# Substitutions in a nanobody designed against HPr

The target is the phosphocarrier protein HPr from Clostridia.

Target sequence: MREYLYELNDPMGLHARPASLIFMEARKYCCSIEAHWESDKADCKSLLSLMGLGVTGGSVIRFKFDGEDEDAAITGIRAVLEKI

Starting nanobody, numbered sequentially along the chain: EVQLVESGGGVVQPGRSLRLSCAASGFTVSDASMHWVRQAPGKGLEWIGNIKSDGSTKYNPSLKSLVTISRDDSTNTLYLQMNSLRAEDTAIYYCASDGYDYDSDSYPDGLEDYWGKGTLVTVSS

A model of the two together, with the target as the first chain:
Amino acid sequence: MREYLYELNDPMGLHARPASLIFMEARKYCCSIEAHWESDKADCKSLLSLMGLGVTGGSVIRFKFDGEDEDAAITGIRAVLEKI
Amino acid sequence: EVQLVESGGGVVQPGRSLRLSCAASGFTVSDASMHWVRQAPGKGLEWIGNIKSDGSTKYNPSLKSLVTISRDDSTNTLYLQMNSLRAEDTAIYYCASDGYDYDSDSYPDGLEDYWGKGTLVTVSS
Repeated sequence: MREYLYELNDPMGLHARPASLIFMEARKYCCSIEAHWESDKADCKSLLSLMGLGVTGGSVIRFKFDGEDEDAAITGIRAVLEKI
Repeated sequence: EVQLVESGGGVVQPGRSLRLSCAASGFTVSDASMHWVRQAPGKGLEWIGNIKSDGSTKYNPSLKSLVTISRDDSTNTLYLQMNSLRAEDTAIYYCASDGYDYDSDSYPDGLEDYWGKGTLVTVSS
């Protein structure tokens, strides 16, 4: 299992555009990819789950990667997150 | 088969209220997380909010005071109440469910979202 902490600076939070970018990248991998914020979590392979997390701007999201290709997934997701 | 059919859209005057309906078949709305999402002409998707299986709701902070999501389990129907409508609320409104349902029809190795075809709301004087 791998983890990555990311601070979301978009003032609109995890709205459809950044959520779509994460979603499209996450679906390339077989491992589980979860976004955790406060006491809630979202499946990064579900656009609705990501948006429904309700993350606000300035919040820190904990991404969790667990599976066979987790090292490739964390690399890919980090690259997407740098562009948000 | 899973179907989500939105209704209640149309032309409405500014300042009015409107309630949209989403009739679901092929699954039970109280067993899933149900969402409303809209898309204004030429714009991207905007998440409005959801209602989870336990009945708790969460809303887009920019819309929170203007909308209410509810469901009627006896008719398997999801609702969106919108108040004080403005021209900027003109959009196609979609009903959607995320795939956290653990039914035998769920993907065991992934999640699948279901979307309706949408209903058009035009706010025009």

All structures and outcomes here are computed predictions, and none has been checked by experiment.

## CDR2 and CDR3 at the target helix

Q: Round 1 combines N50H and D98E. In the starting binder, N50 of CDR2 grazes target G52, and D98 of CDR3 rests against target L48. Does the pair weaken or strengthen the predicted grip?

A: Strengthens it. H50 now sits against target G52, and E98 reaches target S49 as well as L48. Binder E112 gains a salt bridge to target R27, while binder Y100 leaves target D43. The larger side chains may fill the interface better, though this round cannot divide the credit. The variant becomes the parent, the design on which further substitutions are made.

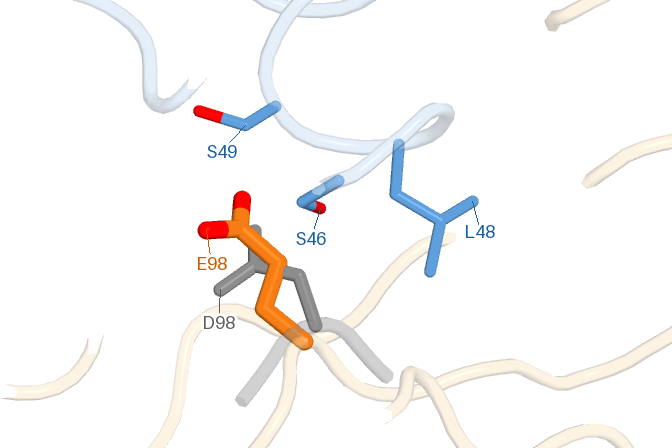
D98E beside target S46, L48 and S49, with the old side chain gray, the new one orange and target residues blue. Dashes in these pictures mark polar contacts in a single prediction; the text counts only contacts that most of the models share.

## The CDR3 loop and CDR1

Q: Round 2 makes D113I. Binder D113 hydrogen-bonds to target S46 and the backbone of L47 and L48, and lies against S46 and L48. What is the call: keep, cut or indifferent?

A: Cut; predicted binding worsens greatly. The variant has no reliable placement on the target. Isoleucine's side chain cannot form hydrogen bonds, so it probably leaves this polar site without a partner.

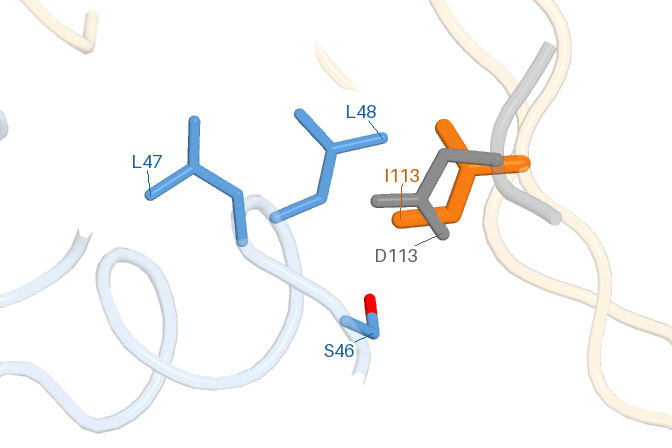
D113I laid onto the parent's pose, with target S46, L47 and L48.

Q: Round 3 makes T28G in CDR1, where the threonine has no lasting contact with the target. Is modelled binding stronger or weaker?

A: Neither; about equal. Glycine makes no lasting contact either, which suggests that this side chain contributes little to the interface. The parent keeps T28.

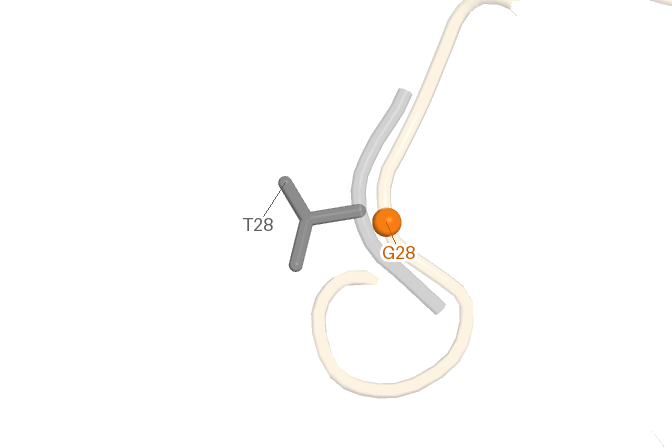
T28G, with no target residue near enough to draw.

Q: Round 4 makes D113N, putting an amide in place of the carboxylate that bonds to target S46 and the L47 and L48 backbone. Does this hurt or help predicted binding?

A: Hurts, severely, and no convincing complex emerges. Asparagine is close to aspartate in size, but it is neutral and trades an acceptor oxygen for a donor. Target L47 and L48 appear to begin a helix, where exposed backbone NH groups would favor a negatively charged acceptor.

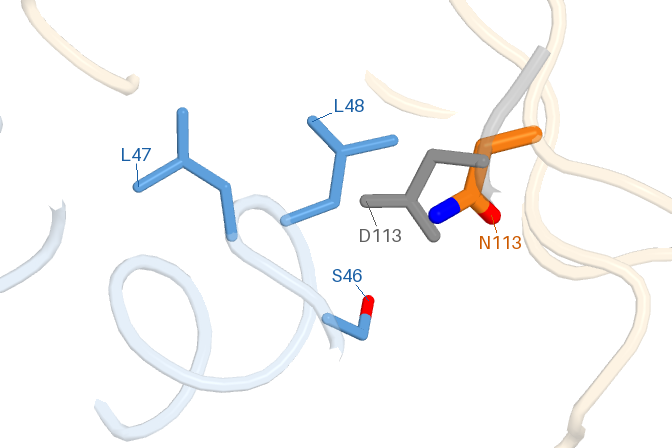
D113N with target S46, L47 and L48.

Q: Round 5 pairs A96M with E112D. Binder A96 touches target L48, and E112 forms the salt bridge to target R27. True or false: relative to the parent, the pair is expected to favor binding.

A: False; it is expected to disfavor binding strongly. The binder's position becomes uncertain. Methionine may crowd target L48, and the shorter aspartate may fall short of R27, but either or both could be responsible.

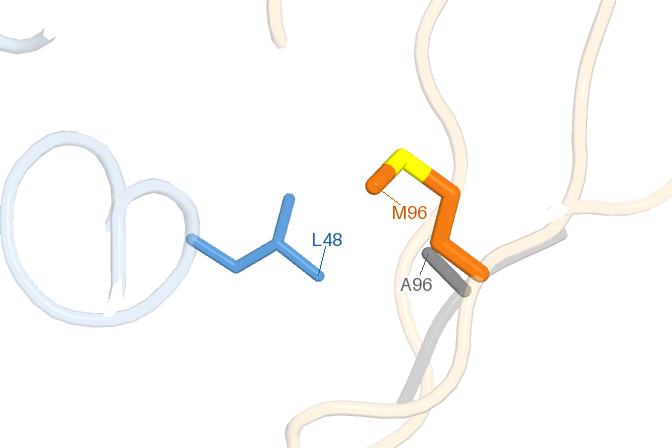
A96M with target L48.

Q: Round 6 makes P108E and L111G, at two CDR3 positions without a consistent target contact. Do they weaken or strengthen the computed grip?

A: They strengthen it. E108 has no consistent contact either, and G111 only brushes target K45 and S46, so the contacts explain little. Removing a proline and adding a glycine may let the loop settle more comfortably. Both substitutions pass into the new parent.

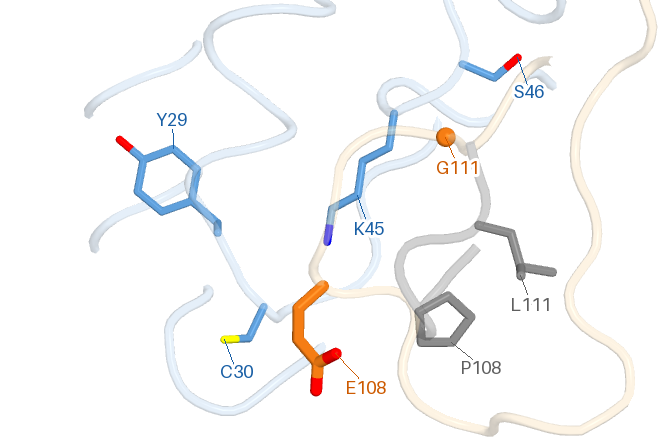
L111G and P108E, with the old binder laid onto the new pose, near target Y29, C30, K45 and S46.

## Around target L48, S49 and G52

Q: Round 7 combines S33L and H50N. Binder S33 in CDR1 has no regular target partner, while H50 lies against target G52. Keep, cut or indifferent?

A: Cut; modelled binding is much worse. L33 finds no partner, and N50 only skims target G52. Binder E98 gains a hydrogen bond to target S49, but D113 loses its packing against target S46 and its bonds to the L47 and L48 backbone. That disturbance is a plausible cause, though this pair alone cannot assign it to one substitution.

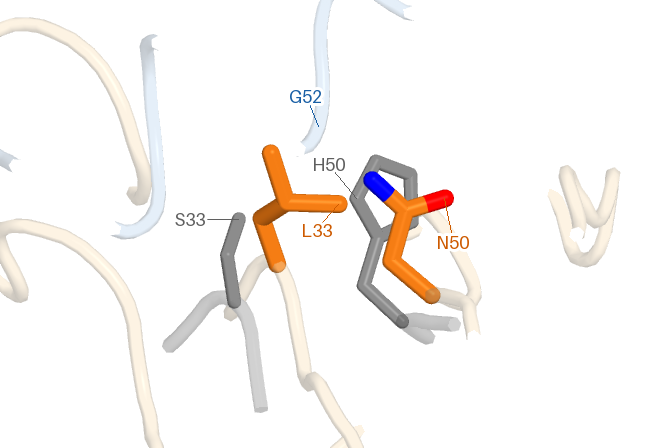
H50N and S33L with target G52.

Q: Round 8 makes H50N and E98D, restoring the starting residues where the parent touches target G52, L48 and S49. Which word fits the predicted binding: stronger or weaker?

A: Weaker. N50 hardly reaches target G52, and D98 keeps L48 but loses S49. The binder shifts, bringing its Y107 against target D43. That new contact apparently does not make up for the looser fit along the helix.

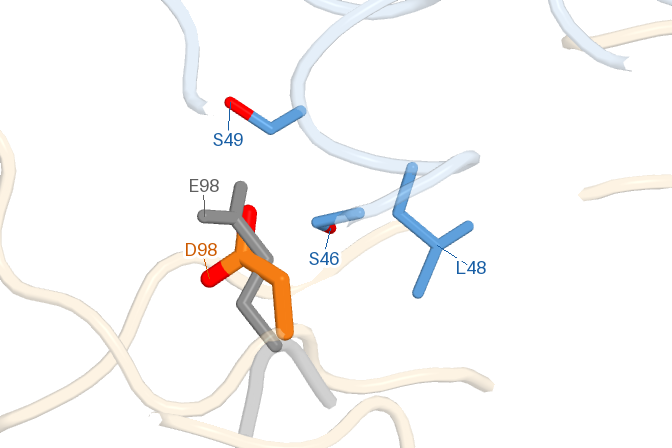
E98D with target S46, L48 and S49.

Q: Round 9 makes S33L alone, replacing a serine that has no sustained target contact. Does it hurt or help computed binding?

A: Hurts. Leucine also stays out of sustained contact, yet binder D113 again loses its bonds to the target L47 and L48 backbone, while E98 gains one to target S49. Bulk at position 33 seems to act indirectly, perhaps by nudging neighboring binder residues.

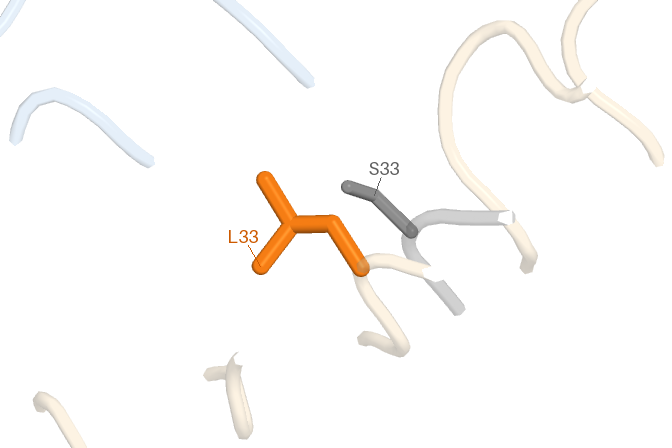
S33L, with no target residue close enough to show.

Q: Round 10 makes E98D alone, shortening the side chain that meets target L48 and S49. True or false: this is predicted to favor binding over the parent.

A: False; it is predicted to disfavor binding. D98 retains only target L48, and the binder moves on the target. Since the charge is unchanged, the value of glutamate probably lies in the reach of its extra methylene group.

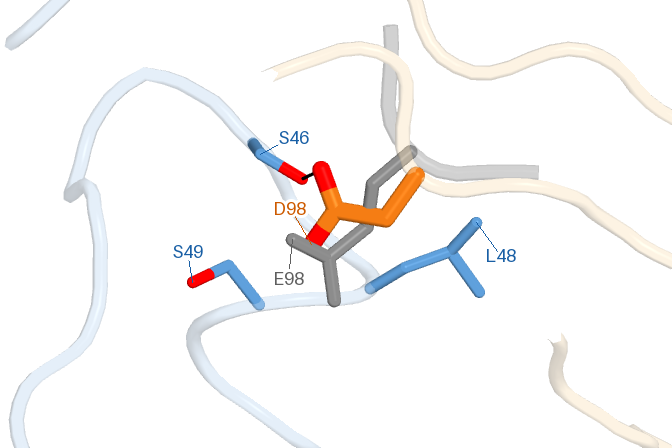
E98D beside target S46, L48 and S49.

Q: Round 11 pairs H50S with A96V. Binder H50 contacts target G52, and A96 contacts target L48. Is the modelled grip weakened or strengthened?

A: Weakened, by a wide margin, with no dependable pose to inspect. Both variants that enlarge A96 fare badly, hinting at little room beside target L48. Each carries a second substitution, however, and here serine could also leave a gap over target G52.

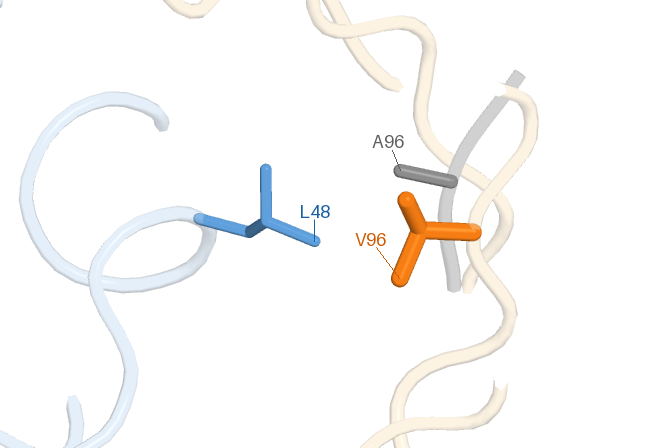
A96V with target L48.

Q: Round 12 combines S97R and D113I. Binder S97 just brushes target L48, while D113 bonds to target S46 and the adjoining backbone. What is the call: keep, cut or indifferent?

A: Cut; expected binding falls sharply, and the complex cannot be placed with confidence. D113I does the same by itself in an earlier parent, so losing the carboxylate is probably explanation enough. Arginine provides no rescue, and its own effect is unknown.

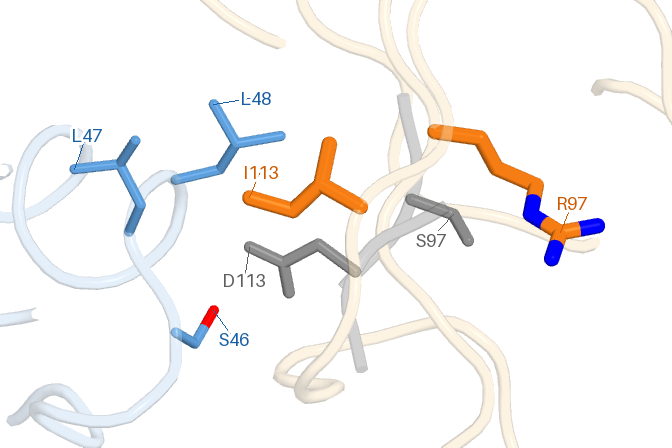
D113I and S97R with target S46, L47 and L48.

Q: Round 13 makes H35V and E98M. Binder H35 in CDR1 leans on target L48, and E98 on both L48 and S49. Is predicted binding stronger or weaker?

A: Much weaker. V35 and M98 touch the same target residues as their predecessors, but the pose changes, and binder D113 loses its packing on target S46 and its backbone bonds to L47 and L48. Hydrophobic side chains might seem natural beside a leucine, yet this pair appears to spoil the nearby polar geometry.

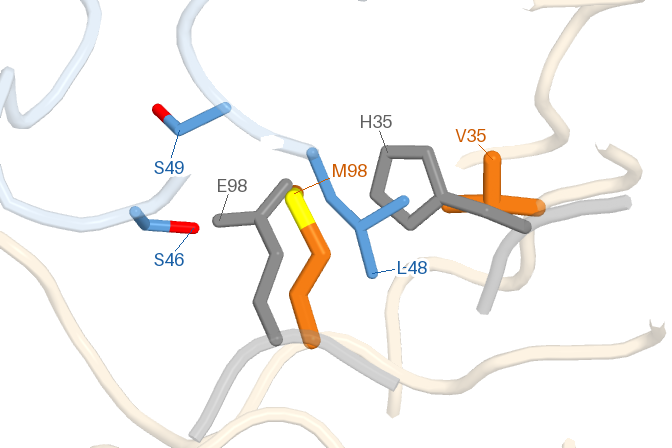
E98M and H35V with target S46, L48 and S49.

Q: Round 14 makes H50N alone, removing the ring that covers target G52. Does it hurt or help modelled binding?

A: Neither. N50 makes only glancing contact with target G52, so close packing there seems dispensable in this parent. Together with round 10, this points to D98E as the likelier source of the gain in round 1. The parent retains H50.

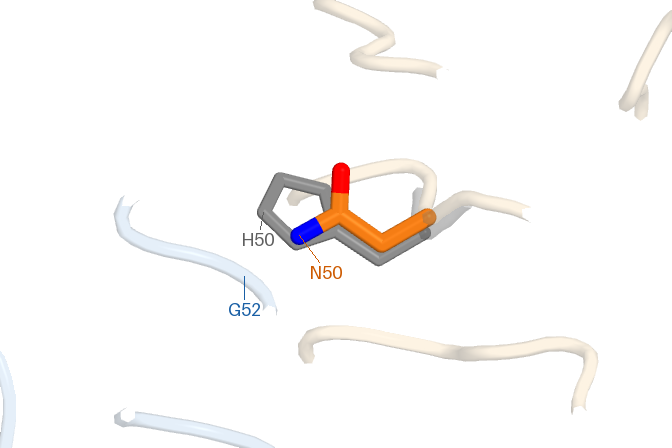
H50N with target G52.

## CDR3 at target S46

Q: Round 15 pairs D109L with D113S. Binder D109 has no stable target contact, whereas D113 bonds to target S46 and the L47 and L48 backbone. True or false: the pair is expected to favor binding.

A: False; it is expected to disfavor binding heavily, and no trustworthy pose results. Serine can form hydrogen bonds but is short and uncharged. The other results at position 113 make D113S the main suspect, although D109L is not tested separately.

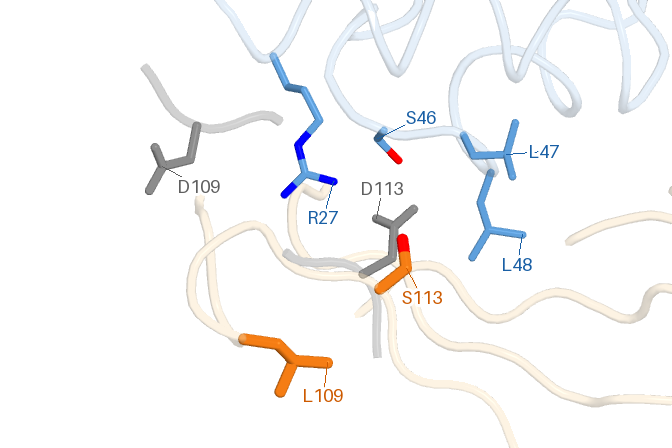
D113S and D109L with target R27, S46, L47 and L48.

Q: Round 16 makes D113E, lengthening the acidic side chain that engages target S46, L47 and L48. Does it weaken or strengthen the predicted grip?

A: Weakens it greatly. E113 keeps the hydrogen bonds and the contact with target L48, losing only the packing against S46, and binder E98 gains a bond to target S49. These changes hardly explain so large a drop. A longer side chain may have to strain to occupy a site that fits aspartate.

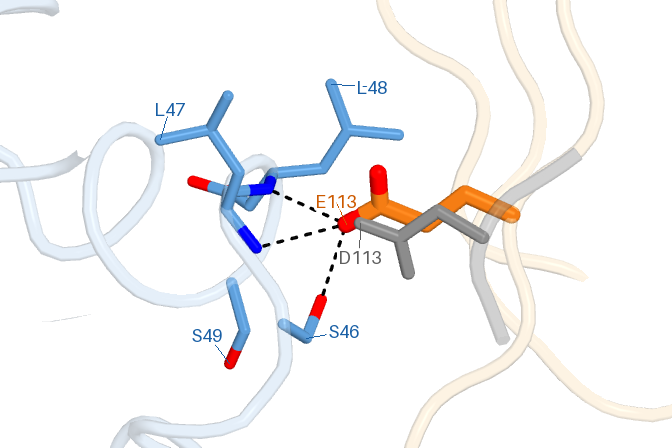
D113E with target S46, L47, L48 and S49.

## The CDR loops and the wider interface

Q: Round 17 makes E108L in CDR3, where the glutamate has no persistent target contact. Keep, cut or indifferent?

A: Keep; computed binding improves. L108 makes no persistent contact itself, but binder Y102 now lies along target K41, A42 and D43 on a strand. Leucine may favor a loop shape that presents this tyrosine to the target. The variant becomes the parent.

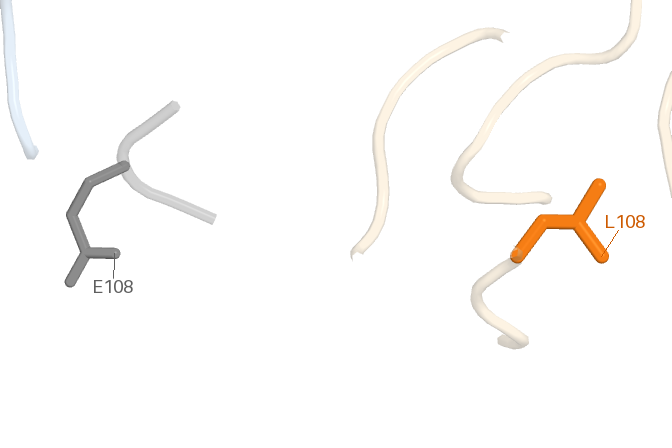
E108L, with the old binder laid onto the new pose and no target residue near enough to draw.

Q: Round 18 makes S33L in this new parent, where S33 still has no regular target partner. Which word fits the expected binding: stronger or weaker?

A: Weaker, by a lot. L33 gains no partner, while binder H50 loses its packing on target G52, E98 on target L48, and Y102 on target A42. The hydrogen bond from E98 to target S49 appears again. As before, leucine seems to disturb contacts made by other residues.

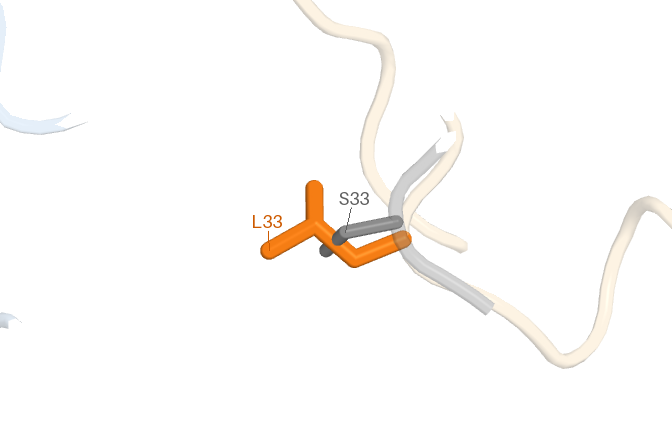
S33L, with no target residue within drawing range.

Q: Round 19 makes H50N and E98D in the same parent, where H50 meets target G52 and E98 meets target L48 and S49. Does the pair hurt or help predicted binding?

A: Hurts, badly. N50 scarcely touches target G52, and D98 holds only L48. Binder Y107 moves against target D43 and S49, hydrogen-bonding to the latter, while Y102 leaves the target strand. CDR3 appears to rearrange, and forfeiting the Y102 contacts may be why the cost exceeds that in round 8.

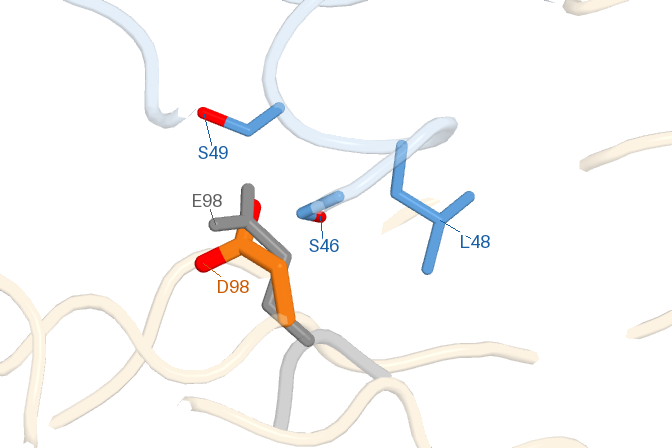
E98D near target S46, L48 and S49.

## The whole interface

The best design is the round 17 variant, which differs from the start by N50H, D98E, P108L and L111G. Its predicted binding is far better than that of the start, and its interface is modelled with confidence.

Final sequence: EVQLVESGGGVVQPGRSLRLSCAASGFTVSDASMHWVRQAPGKGLEWIGHIKSDGSTKYNPSLKSLVTISRDDSTNTLYLQMNSLRAEDTAIYYCASEGYDYDSDSYLDGGEDYWGKGTLVTVSS

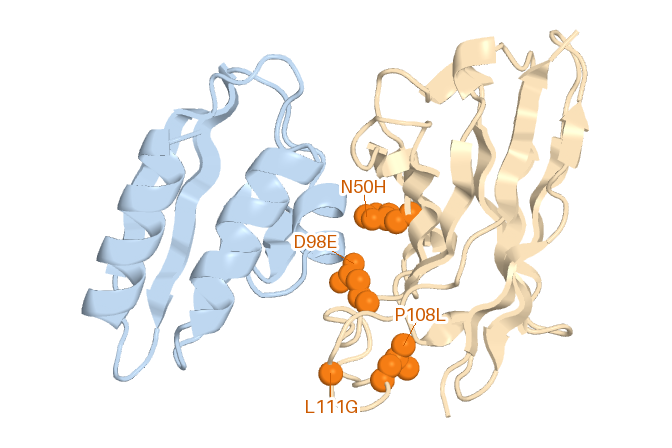
The final complex, with the target pale blue, the binder pale orange and the side chains that differ from the start as orange spheres.

Above all, the predictions favor aspartate at binder position 113, bonding to target S46 and the neighboring helix backbone. Both charge and length seem to matter, since neither asparagine nor glutamate can stand in. Beside it, binder H35, A96, E98 and W115 surround target L48, and position 98 does better with glutamate, which also reaches target S49, than with aspartate. The aromatic W47 of the binder covers target M51 and G52, while position 50 accepts histidine or asparagine when changed alone.

Farther out, the favored design pairs opposite charges: binder K52 and K58 with target D40, and binder E112 with target R27. Binder Y102 lies along target K41 to D43 and bonds to the D43 backbone, apparently helped by leucine at 108 in a loop that also carries glycine at 111.

The predictions argue against replacing D113, shortening E98 or putting leucine at binder position 33, and more tentatively against enlarging A96. An added hydrogen bond to target S49 is no sign of progress by itself, because here it turns up only in variants predicted to bind less well.